Q: How does a small helical binder grip a surface that mixes exposed hydrophobic side chains with charges of both signs? That is the problem posed by this site on a bacterial DNA ligase D 3'-phosphoesterase domain-containing protein.

The target sequence is: MRAYVLHKHKADKAGLHYDFRYERNGKLYSWALPKGMPPIGEKRLAIYTEPHSMEWKNFEGKIPKGEYGAGEVEIYDKGNLEIIEEKPSEKITFILNGRRYEGKYSLVRLDKEKWLMIKSSK

The starting binder, our current lead, is: SSARLDDFEDLYPIHDALLMSLGPLSRPEPREFHRRFMEIVAANRSAMDALDEFLDYYREFRRRVQ

A model of the two together, with the target as the first chain:
Amino acid sequence: MRAYVLHKHKADKAGLHYDFRYERNGKLYSWALPKGMPPIGEKRLAIYTEPHSMEWKNFEGKIPKGEYGAGEVEIYDKGNLEIIEEKPSEKITFILNGRRYEGKYSLVRLDKEKWLMIKSSK
Amino acid sequence: SSARLDDFEDLYPIHDALLMSLGPLSRPEPREFHRRFMEIVAANRSAMDALDEFLDYYREFRRRVQ
């Protein structure tokens, strides 16, 4: 079981996005989700970003005025995930056990930082 | 449909997420990062093409730390 957090970032200037993060080898590997987590049958763009330290697992708070990204970060969902398949540069398939989101998901790499988040029916 | 961005406004949160993901030593000056972003948005006919070009630019910043 791996730690999972979904951050909701309400940026004062840039608007709203979500960051999906999961624990691997002592870091939080992260993808920005402009449209949030997908419903069953939908594939949503996920942009790979630099991994964060594990301190971000419980982070909530303000990003100060005067900085890009200034606004509020909250934990929108958290829990655990069970890895089914983990090819870190290619594809990650997992069962998500969050408070808001549950079920089988995949992150599939399209090219470099561009990935898809997919929720399967099974 | 959902696998791509149809609206240029969907790029702004991505710009922010990329900038914020860089550590303090690799983070570019925010106004320069945003100015380049706006140039790329203006030069492209689709949000996905703009994203691709902006990710090329972001990748160059990331490489400067290494």

A: It has to cover the greasy patches while giving nearby charges suitable partners or access to water. All structures and outcomes here are computed, with no experiment behind them.

Q: In which direction do the binder swaps L51I/R59D push predicted binding?

A: Downward. In helix 3, R59 packs against target K112 and E113 and forms a salt bridge with the latter. Aspartate instead sets acid beside acid, a likely cost. Position 51 only grazes the target either way.

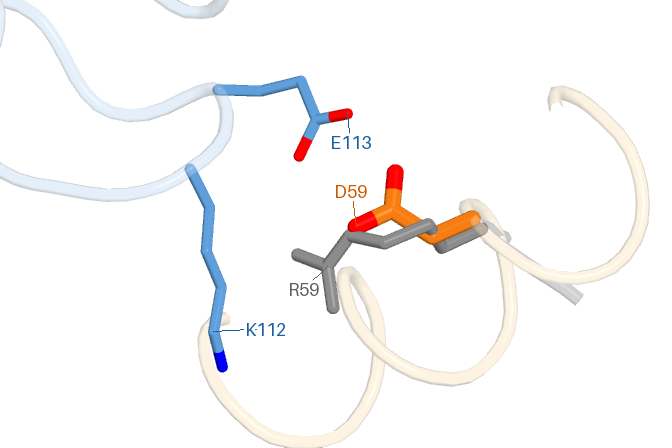
R59D beside target K112 and E113, with the old side chain gray, the new one orange and target residues blue. Here and below, any dashes link polar atoms that lie close in one sampled model; the discussion ignores those that don't recur across predictions.

Q: Claim: I14Q/R59E and the current lead bind about equally. True or false?

A: False; predicted binding is far worse, with no reliable pose. I14, in helix 1, normally rests against target P34 and I47. A polar amide probably suits that greasy patch poorly, while position 59 again turns acidic.

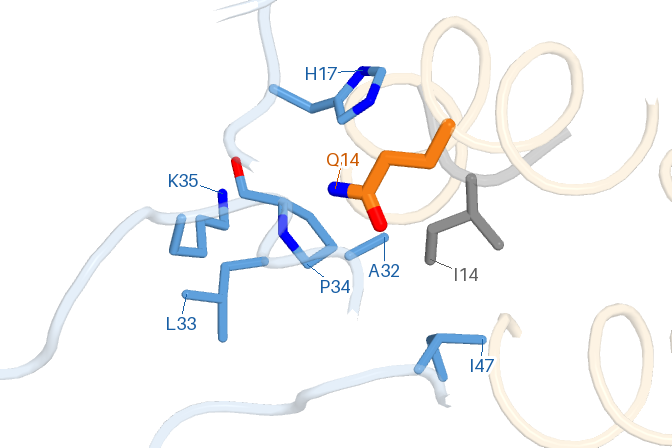
I14Q laid onto the earlier design's pose, near target P34 and I47.

Q: How does S21A/H34R compare with the current lead?

A: Its predicted affinity falls short. Alanine at 21 still touches target T49 but loses E50, and arginine at 34, in helix 2, gives up histidine's packing against target Y68. Either loss could matter.

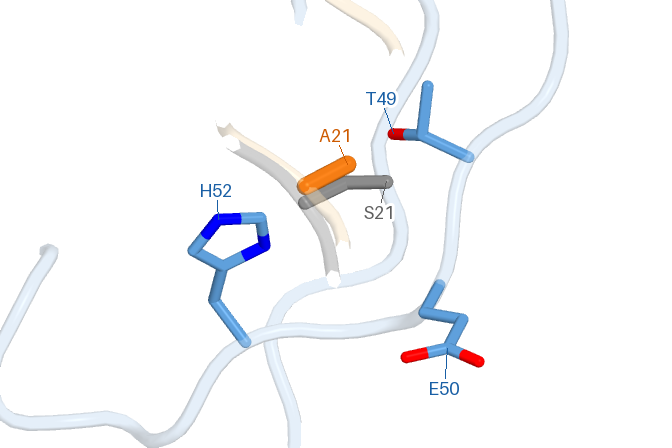
S21A with target T49, E50 and H52.

Q: Is binding lost with A17L/L19F/L22M?

A: Yes, predicted binding declines. Leucine at 17 reaches beyond target H17 to D19 and A32, F19 keeps leucine's contact with target Y68, and position 22 remains peripheral. Crowding a target carboxylate with hydrocarbon may cost more than the added contact earns.

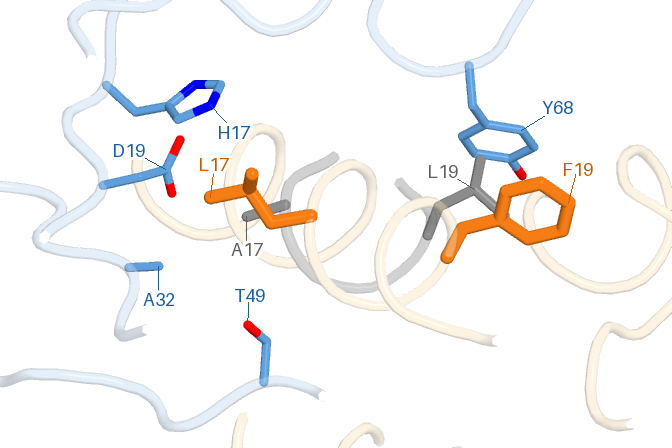
A17L and L19F with target H17, D19, A32, T49 and Y68.

Q: Which way does P13V/Y58N/R62Y move binding?

A: Sharply downward in the prediction, leaving no trustworthy pose. In the current lead, P13 sits against target H17, Y58 brushes the surface, and R62 forms salt bridges with target E50 and E113. Tyrosine cannot replace that charge, though all three swaps are suspects.

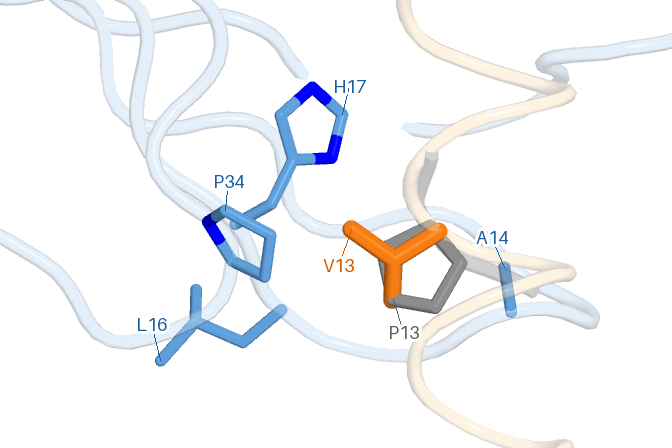
P13V with target A14, L16, H17 and P34.

Q: L5M/D16K/S21Y binds about as well as the current lead. True or false?

A: False; it is predicted to be far worse, and its placement is uncertain. Binder L5, D16 and S21 normally touch target L45, A14 and the T49–E50 pair, respectively. Tyrosine may be too bulky for serine's space, but its effect is not isolated.

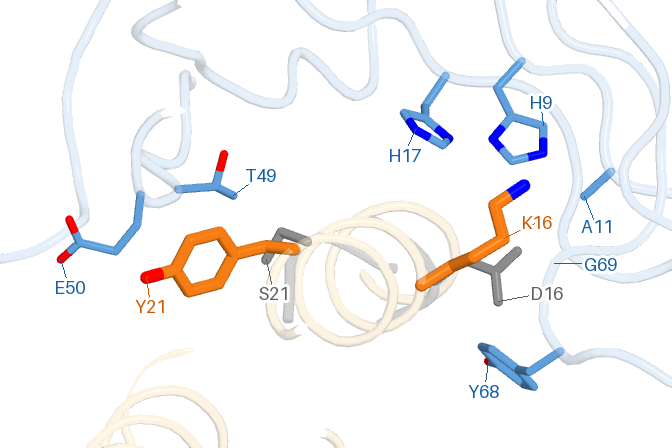
S21Y and D16K with target residues including H17, T49, E50 and Y68.

Q: Where does S2T/L19Q/R62M stand in affinity?

A: Below the current lead, as modelled. Methionine at 62 still touches target E50 but forms neither salt bridge. Glutamine at 19 only skims target Y68, and position 2 loses its faint contacts. Both charge pairing and hydrophobic cover seem to suffer.

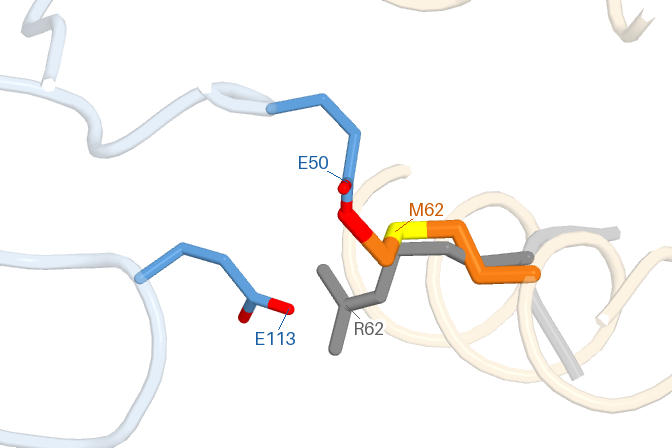
R62M with target E50 and E113.

Q: Does P13V/D16A cost binding?

A: Yes, predicted binding drops. Valine keeps target H17 and adds P34, while alanine keeps target A14. Farther off, binder S21 and R59 lose packing against target E50 and K112, so the binder may sit differently.

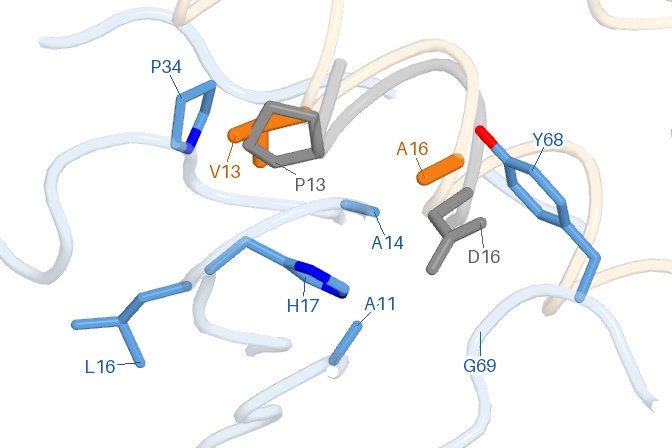
P13V and D16A with target residues including A14, H17 and P34.

Q: In which direction does L22A/D52E push binding?

A: Far downward, by prediction. Glutamate preserves D52's salt bridge with target K114, but its longer reach brings it near target D111, which may repel it. Position 22 hardly touches the target, although trimming leucine could weaken the binder's own fold.

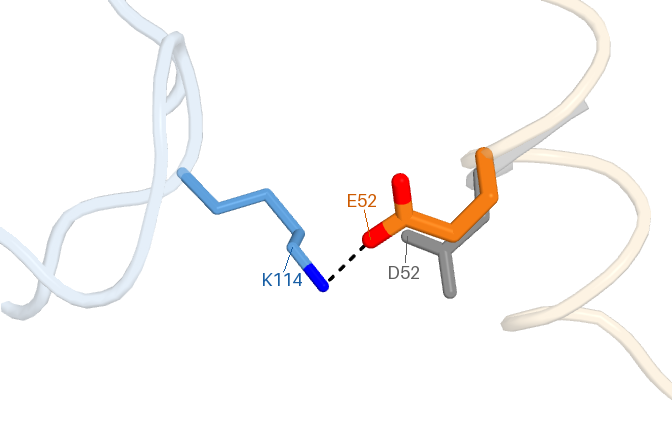
D52E with target K114.

Q: Claim: L22P/R62E matches the current lead. True or false?

A: False; computed binding is far worse, and no dependable pose emerges. Glutamate would face target E50 and E113, arginine's former partners, and proline tends to disrupt a helix. Either could be responsible.

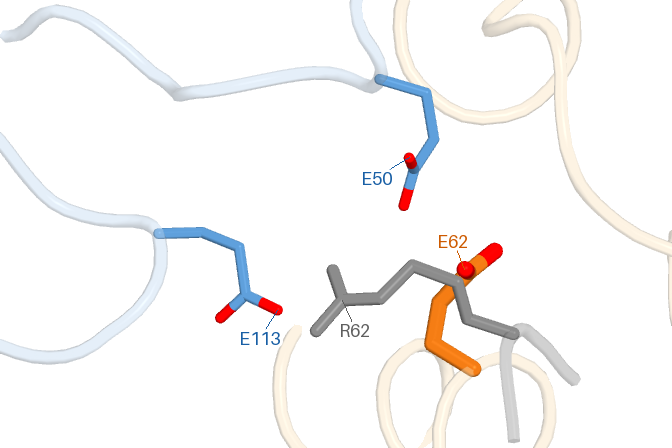
R62E with target E50 and E113.

Q: How does M20F/P30A/R45G compare?

A: It outperforms the current lead in predicted affinity and takes its place. Methionine at 20 touches target I63 and G69, whereas phenylalanine meets I63 and W56, plausibly a better hydrophobic fit. Position 30 stays against target Y68, and loop position 45 has no steady contact either way. The three swaps share the credit.

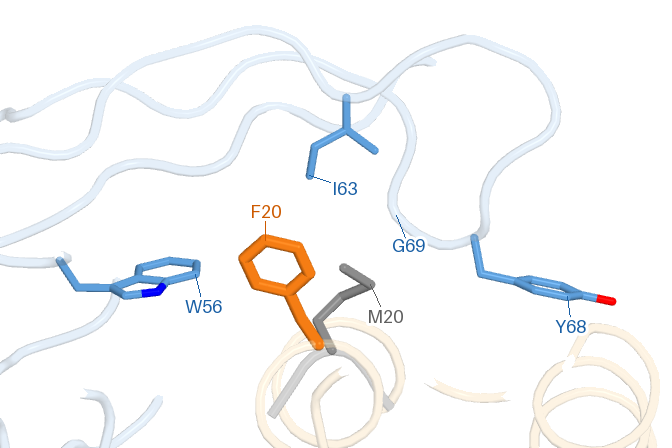
M20F with target W56, I63, Y68 and G69.

Q: Is binding lost when A30R/V41I is added?

A: No, predicted binding improves, making this the current lead. Arginine only grazes target E67 and Y68, where alanine packs on Y68, and position 41 stays off the interface. Elsewhere, binder A3 gains a backbone hydrogen bond with target K43, and binder H15 settles against Y68. The benefit may be indirect.

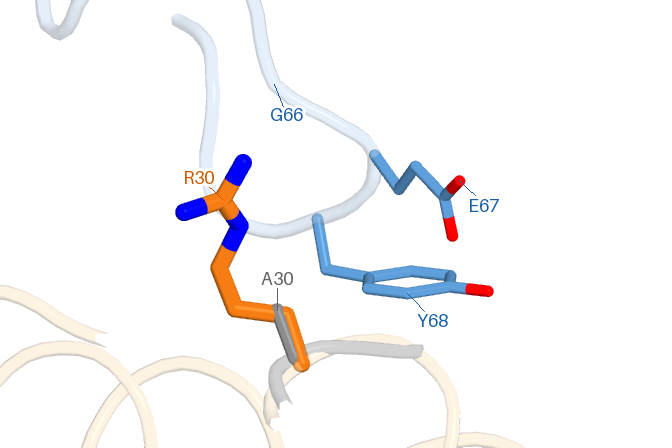
A30R with target G66, E67 and Y68.

Q: Which way does R31K/Y58N shift binding?

A: Steeply downward in the model. Y58 now packs against target E113, a contact asparagine loses, and lysine at 31 drops a faint touch on target Y68. Helix 1 also sheds contacts, suggesting that the tyrosine may help seat the whole binder.

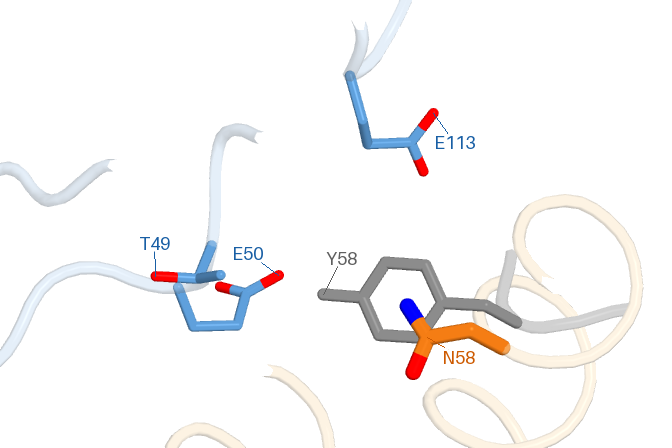
Y58N with target T49, E50 and E113.

Q: D16N/R27I and the current lead bind about equally. True or false?

A: False; the variant is predicted to bind worse. Position 16 shifts from target G69 to A14 as it loses its charge, while neither residue at 27 holds a steady contact. These contacts leave the decline unexplained.

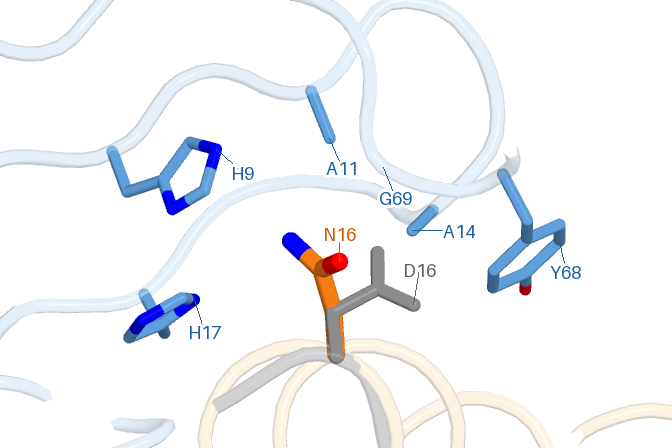
D16N with target residues including A14, Y68 and G69.

Q: How does R31E/Q66N measure up?

A: Its predicted affinity closely matches the current lead, which stays. Position 31 brushes target Y68 with either charge, and shortening the binder's last residue removes a hydrogen bond to target E50. That bond appears dispensable.

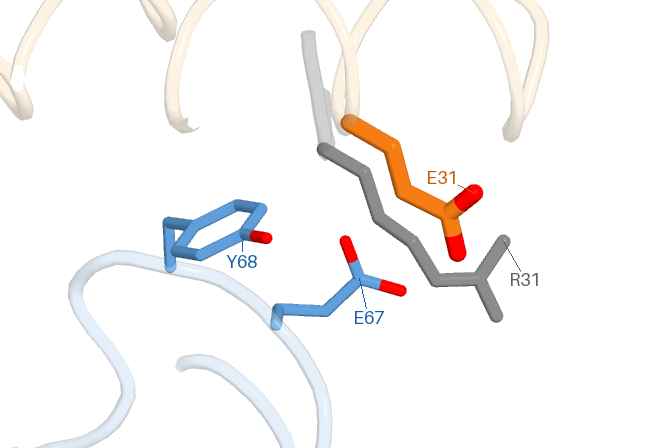
R31E with target E67 and Y68.

Q: Does R31D/F37L weaken binding?

A: No, predicted binding strengthens, and this becomes the current lead. The short aspartate accepts a hydrogen bond from target Y68, and binder R27 gains one to the backbone of target G66, while binder Q66 loses its bond to E50. Position 37 has no steady target contact but could contribute through the fold.

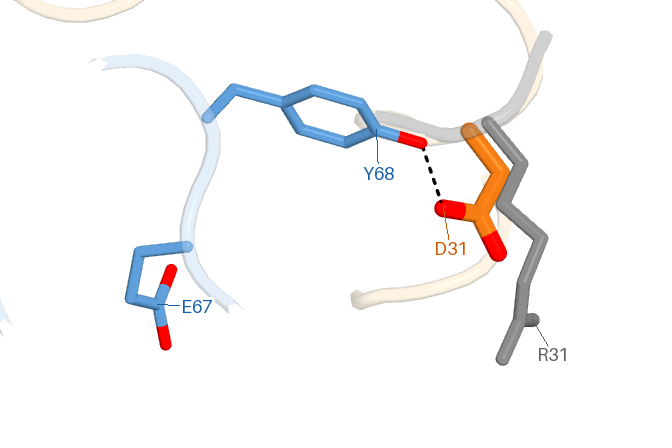
R31D with target E67 and Y68.

Q: In which direction does D10Q/D31G push binding?

A: Nowhere; predicted binding stays about level, and the current lead remains. D10's salt bridge with target K35 goes, as do the hydrogen bonds from binder D31 and R27. However, binder D6 takes over the bridge, and the backbone at S1 and R4 also bonds to K35, perhaps compensating.

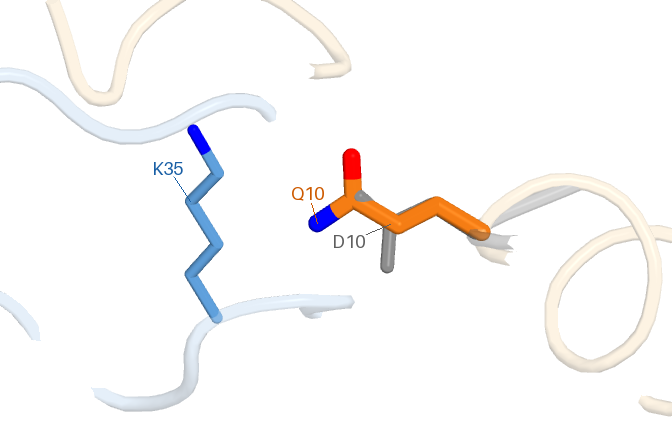
D10Q with target K35.

Q: Claim: L19E/R62N binds about as well as the current lead. True or false?

A: False; it is predicted to bind far worse. Glutamate abandons leucine's packing on target Y68, and asparagine offers one hydrogen bond to target E50 in place of salt bridges to E50 and E113. Binder S2 also lets go of target E42 and R44. The losses probably add up.

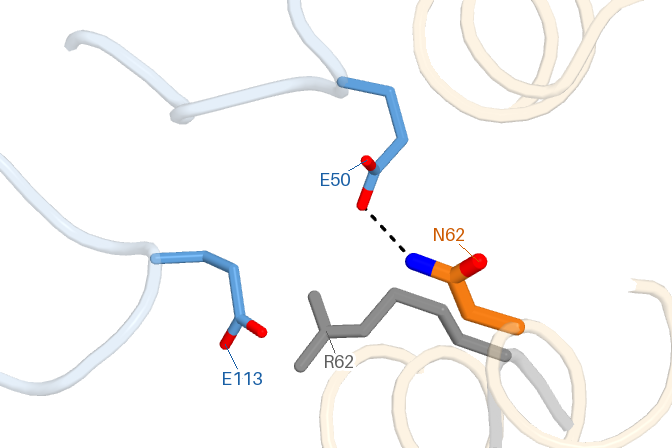
R62N with target E50 and E113.

Q: How does L5F/S21Q compare?

A: It falls far short in predicted affinity. Glutamine keeps serine's contacts and adds hydrogen bonds to target T49 and H52. But phenylalanine at 5 retains only target L45, losing P34, and binder S2 again releases target E42 and R44. The extra bulk may unseat the binder's N-terminal loop.

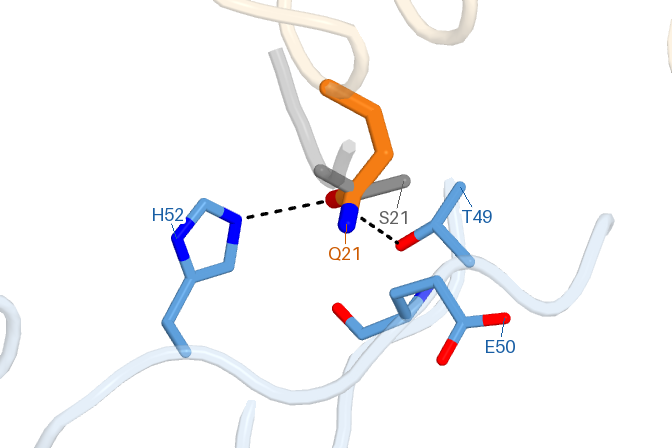
S21Q with target T49, E50 and H52.

Q: Which design is best overall?

A: The one carrying M20F/P30R/R31D/F37L/V41I/R45G. It is predicted to bind far better than the start, with a confidently modelled interface in which binder R30 forms a salt bridge with target E67.

Its sequence is: SSARLDDFEDLYPIHDALLFSLGPLSRPERDEFHRRLMEIIAANGSAMDALDEFLDYYREFRRRVQ

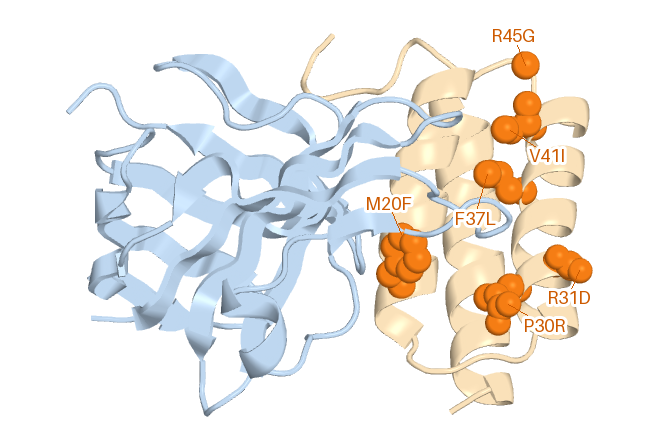
The final complex, with the target pale blue, the binder pale orange and side chains that differ from the start as orange spheres.

Q: What does this target want from a binder?

A: The predictions favor well-fitted hydrophobic contacts: binder L5 and I14 against target P34, L45 and I47, and F20 beside target I63. They favor surrounding target Y68 with binder H15, L19, R30 and H34, while D31's hydrogen bond looks useful but replaceable.

On helix 3, they favor arginines at 59 and 62 facing target E113 and E50, tyrosine at 58, and the short D52 opposite target K114. Target K35 seems content with an acid from either binder position 6 or 10.

They disfavor acids at 59 or 62, polar replacements at 14 or 19, and extra bulk at 5, 17 or 21, where serine fares best. Because the swaps come in groups, each single-position preference remains an inference.